# Trials at a lysine-rich patch on a thiamine-phosphate pyrophosphorylase

A single aspartate, negatively charged, sits in a patch where four lysines carry the opposite charge. Around them lie an exposed phenylalanine, a tyrosine and a few greasy side chains. What does a small protein need in order to settle here?

The target is thiamine-phosphate pyrophosphorylase from Nautiliaceae, possibly one domain of it. The binder is a 63-residue miniprotein that meets the target with two helices. Every structure, contact and binding change described here comes from computation, and none has been checked by experiment.

Target sequence: MLSYFITSSDYPIQQTFKAIKTYKPDFVCYRNKKYFNLNEIIEFAKFAKKYSKIFINYDDLKDEKLLKYFDGIHFPTSKMDLAKKYHGKIKIASTHSIKEVKKAKNLGFDYITFSPVFNSKGRDGLGIEKLNEICEIFPNTIALGGIISEKEIKEIEKSKAIGFGSIRYFLRINNEK

Starting binder sequence: NSEEDEEDRELMELAADMMAKVRAKMKAAESAGYGSGDPYMQELRQRLQSAESLYDALAKRQQ

Computed backbone of the complex, before any changes:
Amino acid sequence: MLSYFITSSDYPIQQTFKAIKTYKPDFVCYRNKKYFNLNEIIEFAKFAKKYSKIFINYDDLKDEKLLKYFDGIHFPTSKMDLAKKYHGKIKIASTHSIKEVKKAKNLGFDYITFSPVFNSKGRDGLGIEKLNEICEIFPNTIALGGIISEKEIKEIEKSKAIGFGSIRYFLRINNEK
Amino acid sequence: NSEEDEEDRELMELAADMMAKVRAKMKAAESAGYGSGDPYMQELRQRLQSAESLYDALAKRQQ
């Protein structure tokens, strides 16, 4: 099953590096959203490419010349239409509904995330049955939202999704020291 | 003339290009009436400072 680590600026970059080395996720996405740090992006790309295919969150891509350090781009839902400008890169779209999934399919994305599958940040999860429905429309679907332990991963393994994405699942090592 | 020297030169060129692009955007935004306290101007300043920091660090390594 595909594992997708999505990073967060809430953690020091060294904790992110430890998580990448420990879990060796198939995909990892640099996602900061709070600030721009060119050196951090370059160090991330150089480190992470040893273990994973590496993506950058579209809102963090402040200069297109940075793309040469990344295998692909993860687009937020509101930016899906911009993906057609980028050739030769793997393209992932964030989706939250059947309508958005169909749009991503029509735009030719390589992968989608579908969220939230489980309860997350006060939002009700859409559930495994809905996830399976999405996977019938878009086979390369990565389950996202509320995936924090092996319990959720085992449920996704029984679904039609090709994999799962998370922030906290991969960073739980930092809570144990 | 090592592989590291070539990589550093490439990164310095990336940083310099970013500095030039960001300075041009700041100048255009000032002409369009954006003040120094505007969040857009603050973001551009952060990008500029980040590119300058990388450039300076690499230039010192080439010494």
């Amino acid at each position: 099953m595909l594992s997708y680590f999505i990073t967060s600026s809430d953690y020091p970059i060294q904790q992110t590096f430890k998580a990448i080395k420990t879990y060796k996720p198939d995909f990892v996405c640099y996602r900061n959203k709070k600030y721009f740090n060119l050196n951090e992006i370059i160090e991330f790309a150089k480190f992470a490419k040893k273990y994973s295919k590496i993506f950058i969150n579209y809102d963090d891509l402040k200069d297109e010349k940075l793309l040469k350090y990344f295998d692909g781009i993860h687009f937020p839902t509101s930016k899906m239409d911009l993906a057609k400008k980028y050739h030769g890169k793997i393209k992932i779209a964030s989706t939250h509904s059947i309508k958005e999934v169909k749009k991503a399919k029509n735009l030719g994305f390589d992968y989608i995330t579908f969220s939230p599958v489980f309860n997350s940040k006060g939002r009700d999860g859409l559930g495994i049955e809905k996830l399976n429905e999405i996977c019938e429309i878009f086979p390369n679907t990565i389950a996202l939202g509320g995936i924090i332990s092996e319990k959720e991963i085992k449920e996704i393994e029984k679904s039609k999704a090709i994999g799962f994405g998370s922030i906290r699942y991969f960073l739980r090592i930092n809570n144990e020291k | 003339n090592s592989e590291e020297d070539e990589e550093d030169r490439e990164l310095m060129e990336l940083a310099a290009d970013m500095m030039a692009k960001v300075r041009a955007k700041m100048k255009a935004a000032e002409s369009a009436g954006y003040g120094s306290g505007d969040p857009y101007m603050q973001e551009l300043r952060q990008r500029l400072q980040s590119a300058e920091s990388l450039y300076d660090a690499l230039a010192k390594r080439q010494q």

The aspartate is Asp63, in a target loop with Phe36 and Lys62. Target helices supply Leu38, Asn39, Ile42, Lys46, Lys65, Leu66, Lys68 and Tyr69. Each trial alters the reference, which is the design with the best prediction so far. A trial predicted to be better becomes the new reference; otherwise the reference stays.

## M18N, K21Q and S50M

What happens if three contact residues change character at once? On the binder's first helix, Met18 lies against the target's Phe36, Leu38 and Asp63, and Lys21 forms a salt bridge with Asp63. On the second helix, Ser50 hydrogen-bonds to the backbone of Leu38.

The combination is computed to be strongly unfavorable, and the reference stays. The model gives no trustworthy placement, so no new contacts can be read. One likely factor is that M18N puts a polar group where a greasy one met Phe36 and Leu38, but the three swaps cannot be separated.

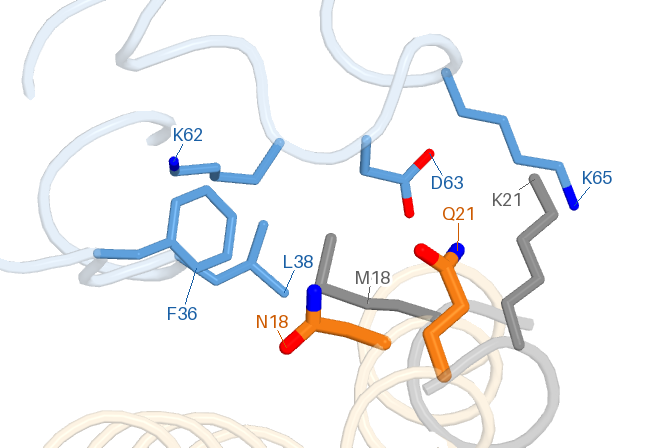
M18N and K21Q near target residues Phe36, Leu38, Lys62, Asp63 and Lys65, with old side chains gray, new ones orange and the target's residues blue. Throughout, dashed lines are the polar contacts of just the one model drawn; the discussion ignores those that don't recur across predictions.

## E10Y, D17E and L54E

Can an aromatic ring replace a charge at the lysines? Binder Glu10 pairs with Lys68. Asp17 pairs with Lys65 but also sits near Asp63, a like charge. Leu54, on the second helix, covers Leu38 and Asn39.

The predicted effect is strongly negative, so none of these is kept. Tyr10 now lies on Lys65, Lys68 and Tyr69 and hydrogen-bonds to the backbone of Lys65. Glu17 stays near Asp63 but loses its pairing with Lys65, while Glu54 still touches Leu38 and Asn39. A charged group against Leu38 is probably a poor match, though the blame may be shared.

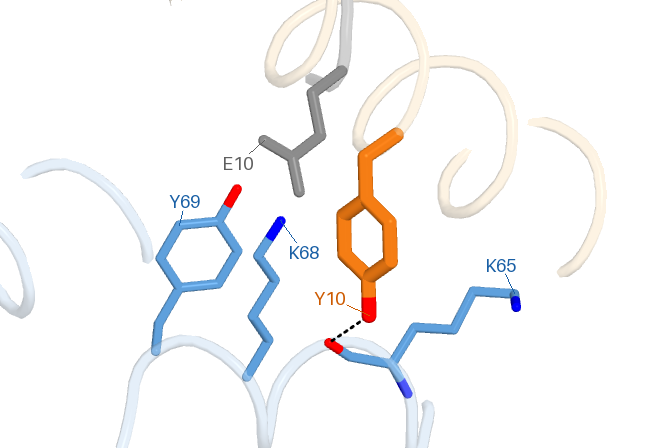
E10Y beside target residues Lys65, Lys68 and Tyr69.

## E13D, M18V and R47I

Would trimming some side chains suit the loop around Phe36? Glu13 has no steady contact with the target. Met18 covers Phe36, Leu38 and Asp63, and Arg47, on the second helix, lies along Phe36 and Lys62.

This trio is computed to be unfavorable, and the reference is unchanged. Asp13 does gain a salt bridge with Lys65, but Val18 no longer reaches Phe36 and Ile47 no longer reaches Lys62. The smaller side chains plausibly cover less of the loop, although no single swap can be held responsible.

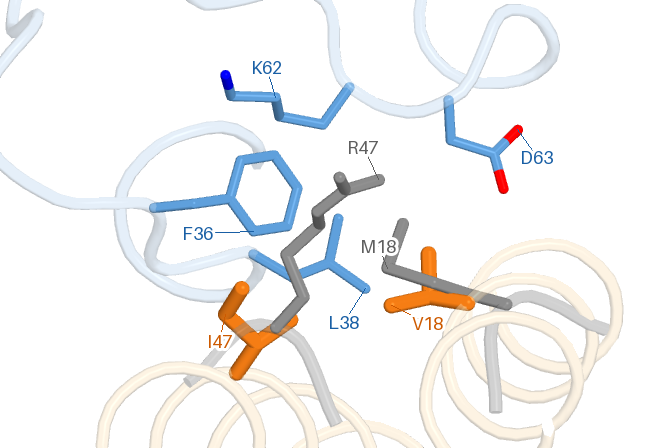
M18V and R47I near target residues Phe36, Leu38, Lys62 and Asp63.

## L14N

How much does the middle of the first helix depend on a greasy side chain? Binder Leu14 touches four target residues: Leu38, Lys65, Leu66 and Tyr69. This trial changes nothing else.

For this lone swap the predicted effect is strongly negative, and Leu14 remains. No reliable placement emerges, so the new contacts are unknown. The likely reason is polarity, since asparagine offers an amide where leucine offered a hydrophobic surface.

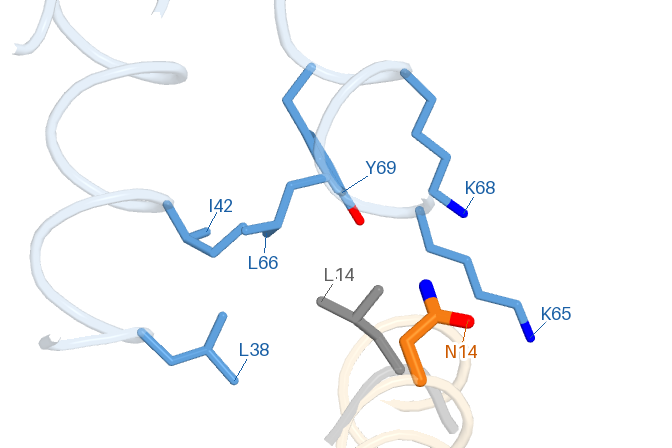
L14N, laid onto the earlier design's pose, near target residues Leu38, Ile42, Lys65, Leu66, Lys68 and Tyr69.

## L14A, Q46I and L54Y

What if the core is cut back while the second helix gains bulk? Leu14 holds the contacts just described. Gln46 lies on Tyr35 and hydrogen-bonds to the backbone of Phe36, and Leu54 covers Leu38 and Asn39.

Together the swaps are computed to be strongly unfavorable, and the reference holds. Again the model finds no dependable pose. L14A removes much of a hydrophobic side chain and Q46I removes a hydrogen-bonding group, so either could contribute, but this trial says little about Tyr54 itself.

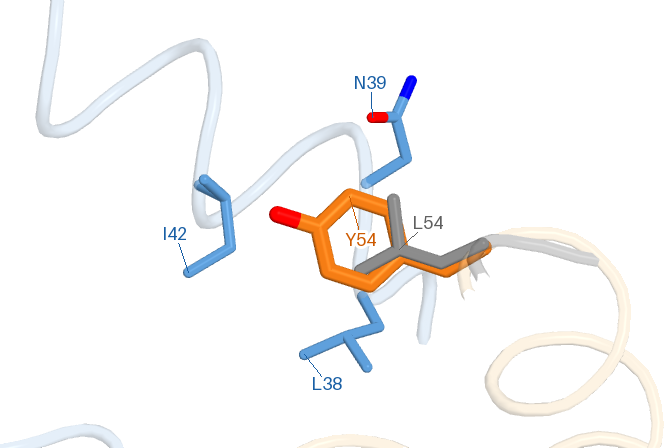
L54Y, laid onto the earlier design's pose, near target residues Leu38, Asn39 and Ile42.

## L54Y

And if the tyrosine comes alone? Leu54 of the binder rests on the target's Leu38 and Asn39, and here it is the only residue to change.

The swap is computed to be strongly favorable, and Tyr54 enters the reference. It keeps Leu38 and Asn39 and adds Ile42, while Leu14 gives up its contact with Leu38. The larger aromatic side chain probably covers more of this partly greasy surface.

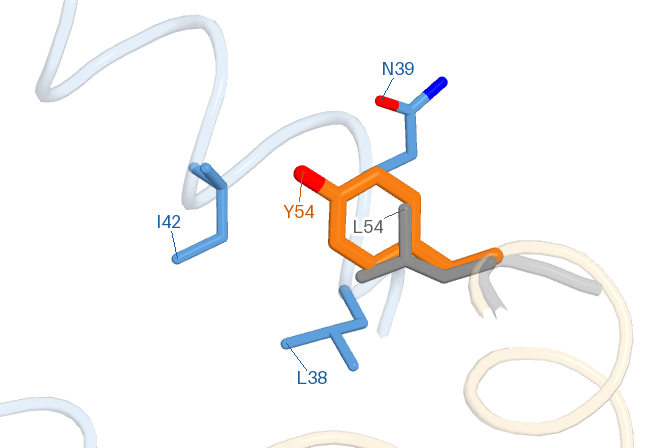
L54Y beside target residues Leu38, Asn39 and Ile42.

## L14Q

Does a longer amide fare differently from asparagine at position 14? In the current reference, Leu14 touches the target's Lys65 and Tyr69.

The predicted effect is strongly negative, and leucine stays. No confident arrangement is available to show what Gln14 would touch. As with asparagine, polarity is the probable problem; the extra length does not rescue it.

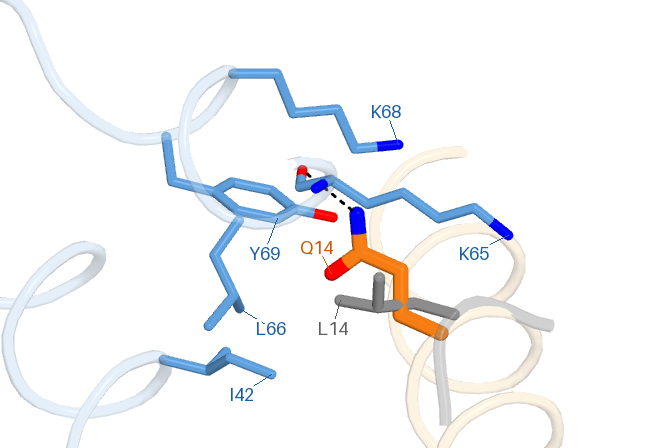
L14Q near target residues Ile42, Lys65, Leu66, Lys68 and Tyr69.

## L11V, L14Y and Y54F

Can the greasy and aromatic groups be reshuffled? Binder Leu11 covers Ile42 and Tyr69, Leu14 covers Lys65 and Tyr69, and Tyr54 covers Leu38, Asn39 and Ile42. All three replacements are still largely hydrophobic.

As a set they are computed to be strongly unfavorable, so the reference is untouched. The pose is too uncertain to yield contacts. Tyrosine is much bulkier than leucine, and crowding at position 14 is one possible cause, but Val11 and Phe54 cannot be judged separately.

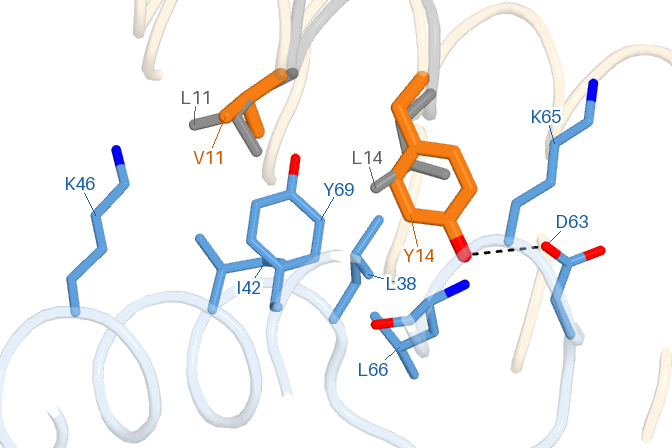
L14Y and L11V near target residues Leu38, Ile42, Lys46, Asp63, Lys65, Leu66 and Tyr69.

## L11M, D17E and R47E

Would an acid facing Lys62 be an improvement? Arg47 lies on Phe36 and Lys62. Leu11 covers Ile42 and Tyr69, and Asp17 pairs with Lys65 while sitting close to Asp63.

The predicted effect of the three is strongly negative, and all are dropped. Yet Met11 keeps both of its predecessor's contacts, Glu17 keeps Lys65, and Glu47 stays on Phe36 and Lys62 while gaining a salt bridge with Lys62. These contacts do not explain the outcome.

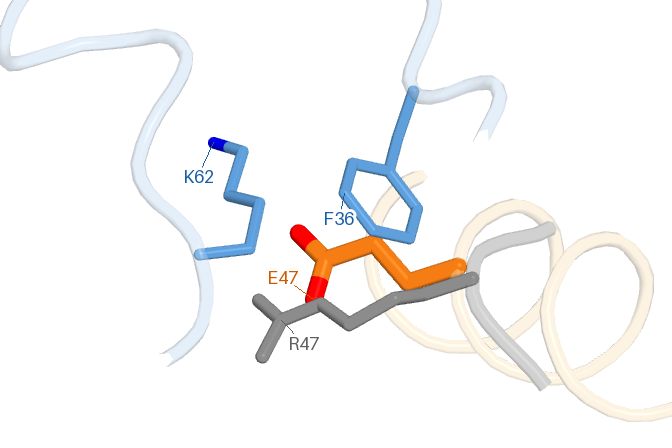
R47E beside target residues Phe36 and Lys62.

## E7I, E10R and L14M

What becomes of the lysine pairings if both acids at the start of the first helix go? Glu7 pairs with Lys46 and Glu10 with Lys68, while Leu14 touches Lys65 and Tyr69.

This set is computed to be strongly unfavorable, and the reference stands. Ile7 makes only slight contact with Lys46, and Arg10 has no steady partner. Met14 reaches further than leucine did, to Ile42, Lys65, Leu66 and Tyr69. The loss of two opposite-charge pairings is a plausible cause, with Met14's share unresolved.

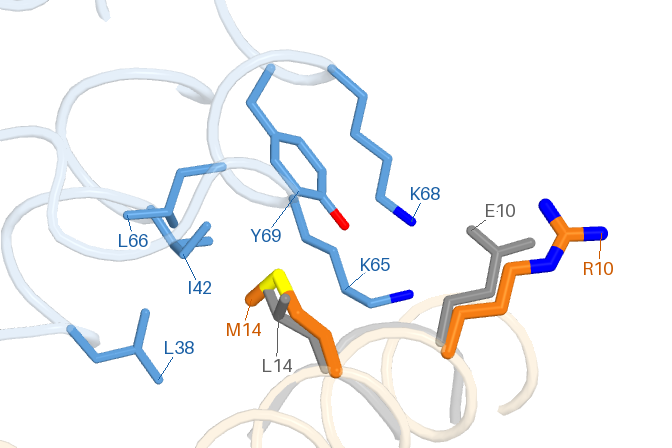
L14M and E10R near target residues Leu38, Ile42, Lys65, Leu66, Lys68 and Tyr69.

## A15P

Can the first helix take a proline at its contact face? Ala15 makes only marginal contact with the target's Leu38, and nothing else changes.

The predicted effect is strongly negative, so alanine remains. Pro15 actually touches Leu38 more fully, and Leu14 picks up Leu38 and Ile42, though Leu11 loses Ile42. The likely fault lies within the binder, because proline fits poorly in the middle of a helix.

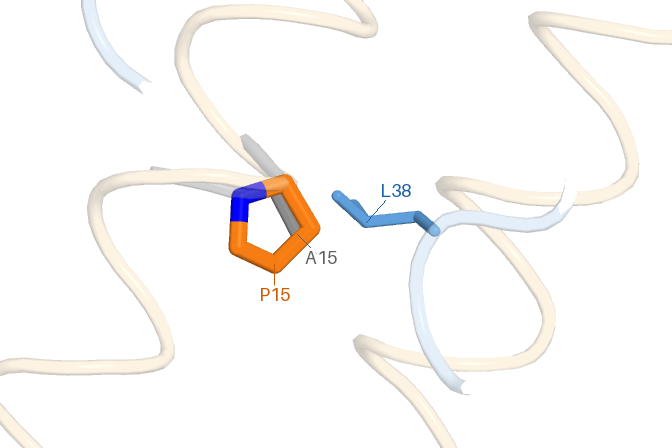
A15P beside target residue Leu38.

## D17H, M18I and Q62L

What if the binder's acid near Asp63 gives way to histidine? Asp17 pairs with Lys65 but faces a like charge in Asp63. Met18 covers Phe36, Leu38, Asp63 and Leu66. Gln62, near the chain's end, has no steady contact with the target.

The trio is computed to be favorable, and all three swaps join the reference. His17 hydrogen-bonds to Asp63 and still lies on Lys65. Ile18 keeps Phe36, Leu38 and Asp63 but not Leu66, and Leu62 touches nothing steadily. Lys21 loses its salt bridge with Asp63. Removing a like charge may help, but the credit cannot be divided.

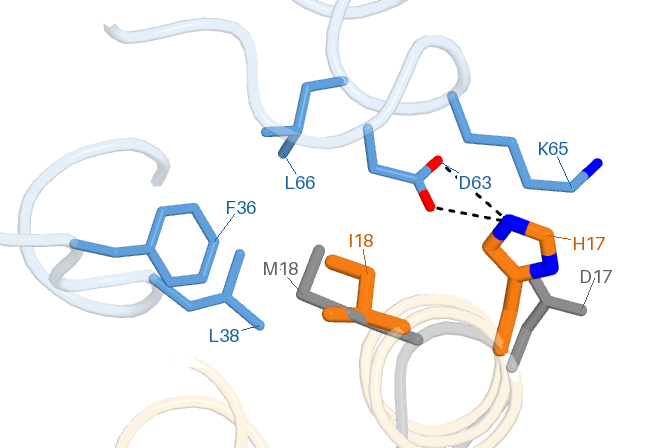
M18I and D17H near target residues Phe36, Leu38, Asp63, Lys65 and Leu66.

## L14F, S50T and A51G

Is there room for a ring at position 14 without tyrosine's hydroxyl? Leu14 touches Lys65 and Tyr69. Ser50 lies on Phe36 and hydrogen-bonds to the backbones of Phe36 and Leu38, and its neighbor Ala51 just reaches Leu38.

Together these swaps are computed to be strongly unfavorable, and none is retained. The model has no dependable pose to interpret. Phenylalanine's size may be awkward at position 14, as tyrosine's may have been, but Thr50 and Gly51 also changed.

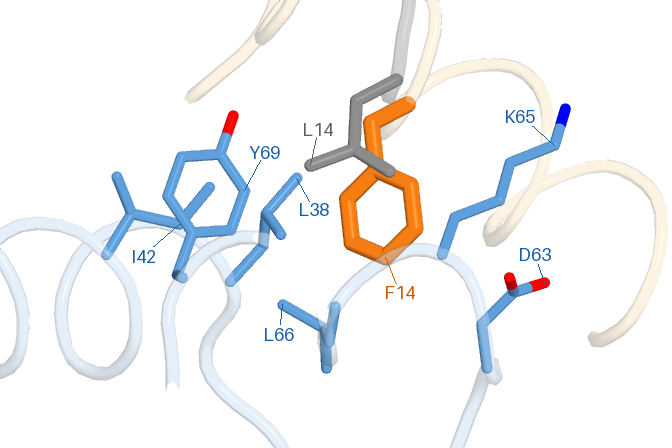
L14F near target residues Leu38, Ile42, Asp63, Lys65, Leu66 and Tyr69.

## E7A, E10P and E43A

How does the binder manage with three fewer acids? Glu7 pairs with Lys46, and Glu43, on the second helix, pairs with Lys62. In the current reference Glu10 has only a faint contact with Lys68.

The predicted effect is strongly negative, and the acids stay. None of the three new residues makes a steady contact with the target. Losing negative charge opposite lysines is a reasonable explanation, though proline within a helix could also do harm.

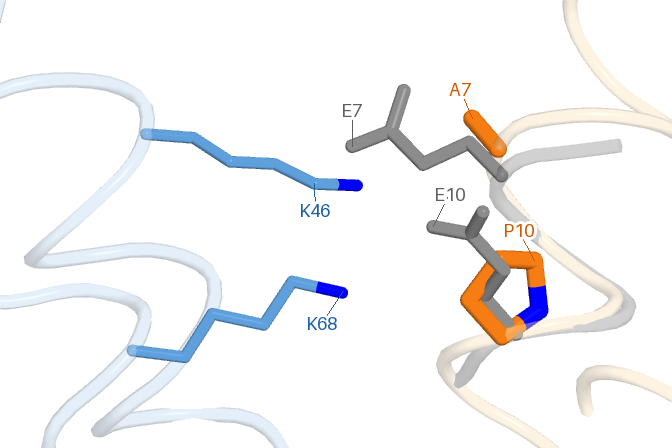
E7A and E10P near target residues Lys46 and Lys68.

## E7D

Does the length of the acid at position 7 matter? Glu7 forms a salt bridge with the target's Lys46. Aspartate carries the same charge on a shorter side chain.

The swap is computed to be neutral, with the prediction about level, and the reference keeps glutamate. Asp7 has no steady contact with the target. Its shorter reach probably explains the missing salt bridge, which in turn seems to count for little by itself.

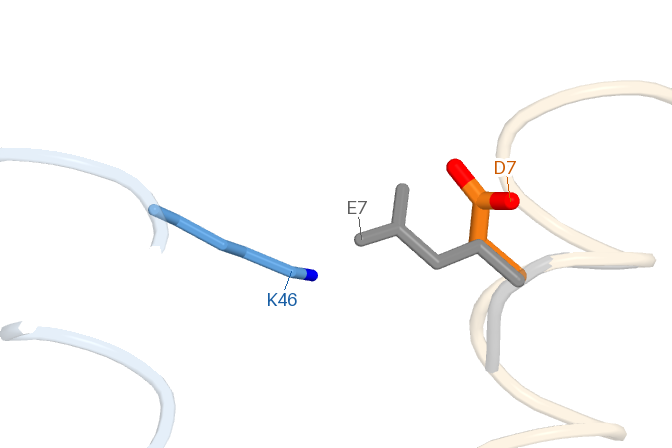
E7D beside target residue Lys46.

## A15G, I18V and R47K

Can three conservative changes pass unnoticed? Ala15 grazes Leu38, Ile18 covers Phe36, Leu38 and Asp63, and Arg47 lies on Phe36 and Lys62 despite sharing the lysine's positive charge.

They are computed to be strongly unfavorable as a group, and the reference is unchanged. Gly15 still grazes Leu38, but Val18 keeps only Asp63 and Lys47 only Phe36. Ser50 loses its hydrogen bond to the backbone of Phe36, while Lys21 gains a salt bridge with Asp63. Smaller side chains probably leave more of the loop uncovered, without showing which swap matters most.

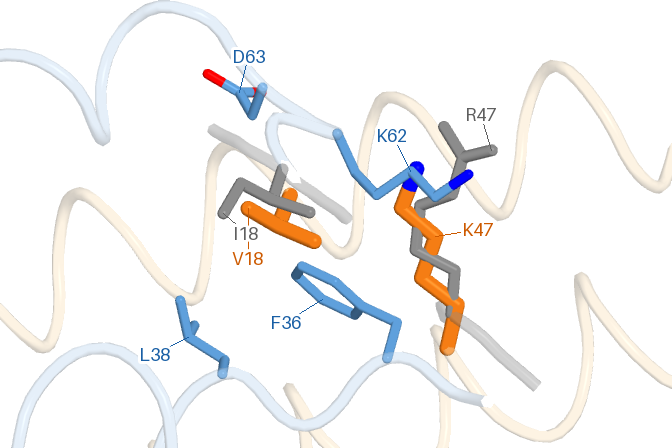
I18V and R47K near target residues Phe36, Leu38, Lys62 and Asp63.

## L14M

With no companions, does methionine suit position 14? Leu14 touches the target's Lys65 and Tyr69, and methionine is a flexible, similarly greasy alternative.

The swap is computed to be unfavorable, and leucine is kept. Met14 nevertheless touches more of the target: Leu38, Ile42, Lys65, Leu66 and Tyr69. Lys21 also gains a salt bridge with Asp63. The contacts therefore do not account for the result.

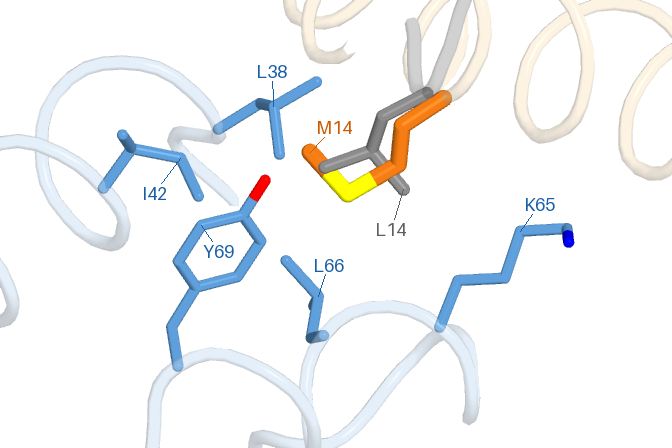
L14M near target residues Leu38, Ile42, Lys65, Leu66 and Tyr69.

## R47Y

Would a ring be better than arginine beside Phe36? Arg47 covers the target's Phe36 and Lys62, with its positive charge close to that of the lysine. Only this residue changes.

The predicted effect is negative, and arginine remains. Tyr47 holds both contacts and adds a hydrogen bond to Lys62, and Lys21 pairs with Asp63. Against that, Glu43 loses its salt bridge with Lys62, which may be part of the cost.

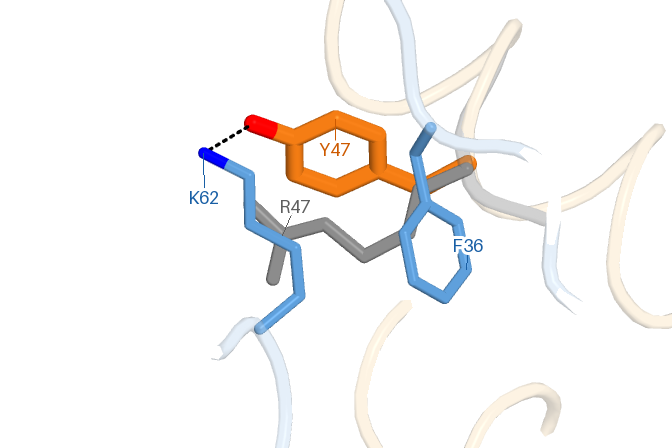
R47Y beside target residues Phe36 and Lys62.

## L11D, E43M and S50E

What if acids replace a greasy residue and a small polar one? Leu11 covers Ile42 and Tyr69. Glu43 pairs with Lys62, and Ser50 lies on Phe36 while hydrogen-bonding to the backbones of Phe36 and Leu38.

The predicted effect is strongly negative, and the reference stays. No trustworthy pose shows the new contacts. A charged aspartate facing Ile42 is probably ill-matched, but the other two swaps may matter as much.

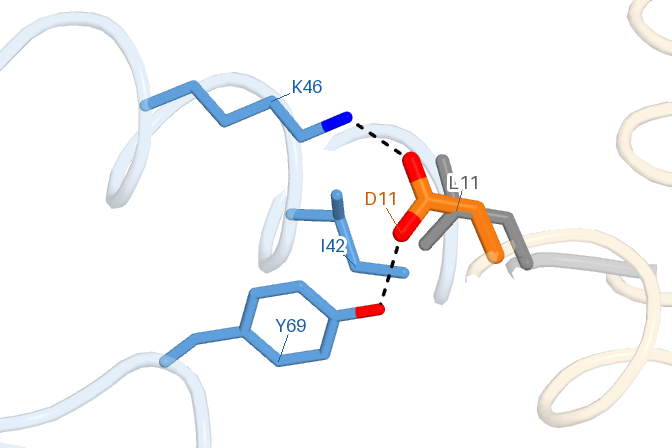
L11D near target residues Ile42, Lys46 and Tyr69.

## The design that remains

Which design has the best prediction overall? It is the reference carrying L54Y, D17H, M18I and Q62L, and it is computed to be strongly favorable compared with the start.

Final binder sequence: NSEEDEEDRELMELAAHIMAKVRAKMKAAESAGYGSGDPYMQELRQRLQSAESYYDALAKRLQ

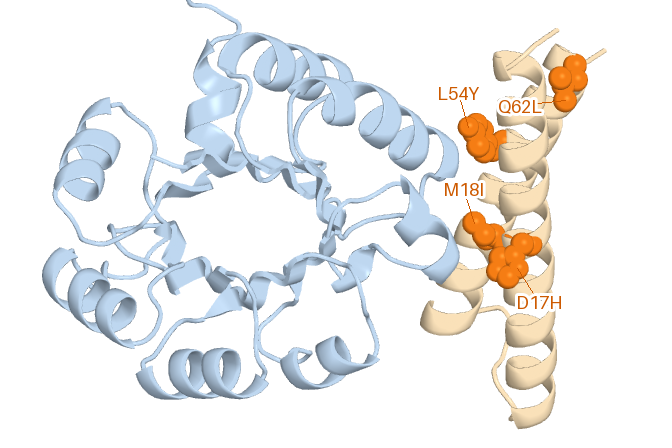
The whole final complex, with the target pale blue, the binder pale orange and the side chains that differ from the start shown as orange spheres.

## What this target wants from a binder

Which positions carry the interface? The predictions favor a greasy strip on the first helix, with Leu11 on Ile42 and Tyr69, and Leu14 on Lys65 and Tyr69. Position 14 is the most thoroughly tested: asparagine, glutamine and methionine each do worse alone, and alanine, tyrosine and phenylalanine appear only in unfavorable groups. Extra contacts do not save methionine.

What belongs opposite Leu38, Asn39 and Ile42? Tyr54 has the clearest support, because it is strongly favorable as a lone swap. Phenylalanine there remains unresolved, having been tried only in company.

What suits the loop with Phe36 and Asp63? The predictions favor Ile18 and His17, but they arrive together with Leu62. Valine at position 18 appears only in unfavorable groups. Arg47 outperforms tyrosine in a direct comparison, while Gln46 and Ser50 offer hydrogen bonds to the target's backbone and have been replaced only in unfavorable groups.

And the lysines? Acids such as Glu7 and Glu43 can pair with Lys46 and Lys62, yet shortening Glu7 costs nothing in the prediction, so no single pairing should be overvalued.

What is best avoided? The predictions weigh against polar side chains at position 14 and proline at position 15. They also give reason for caution about charge at positions 11 and 54, where it was tested only alongside other swaps.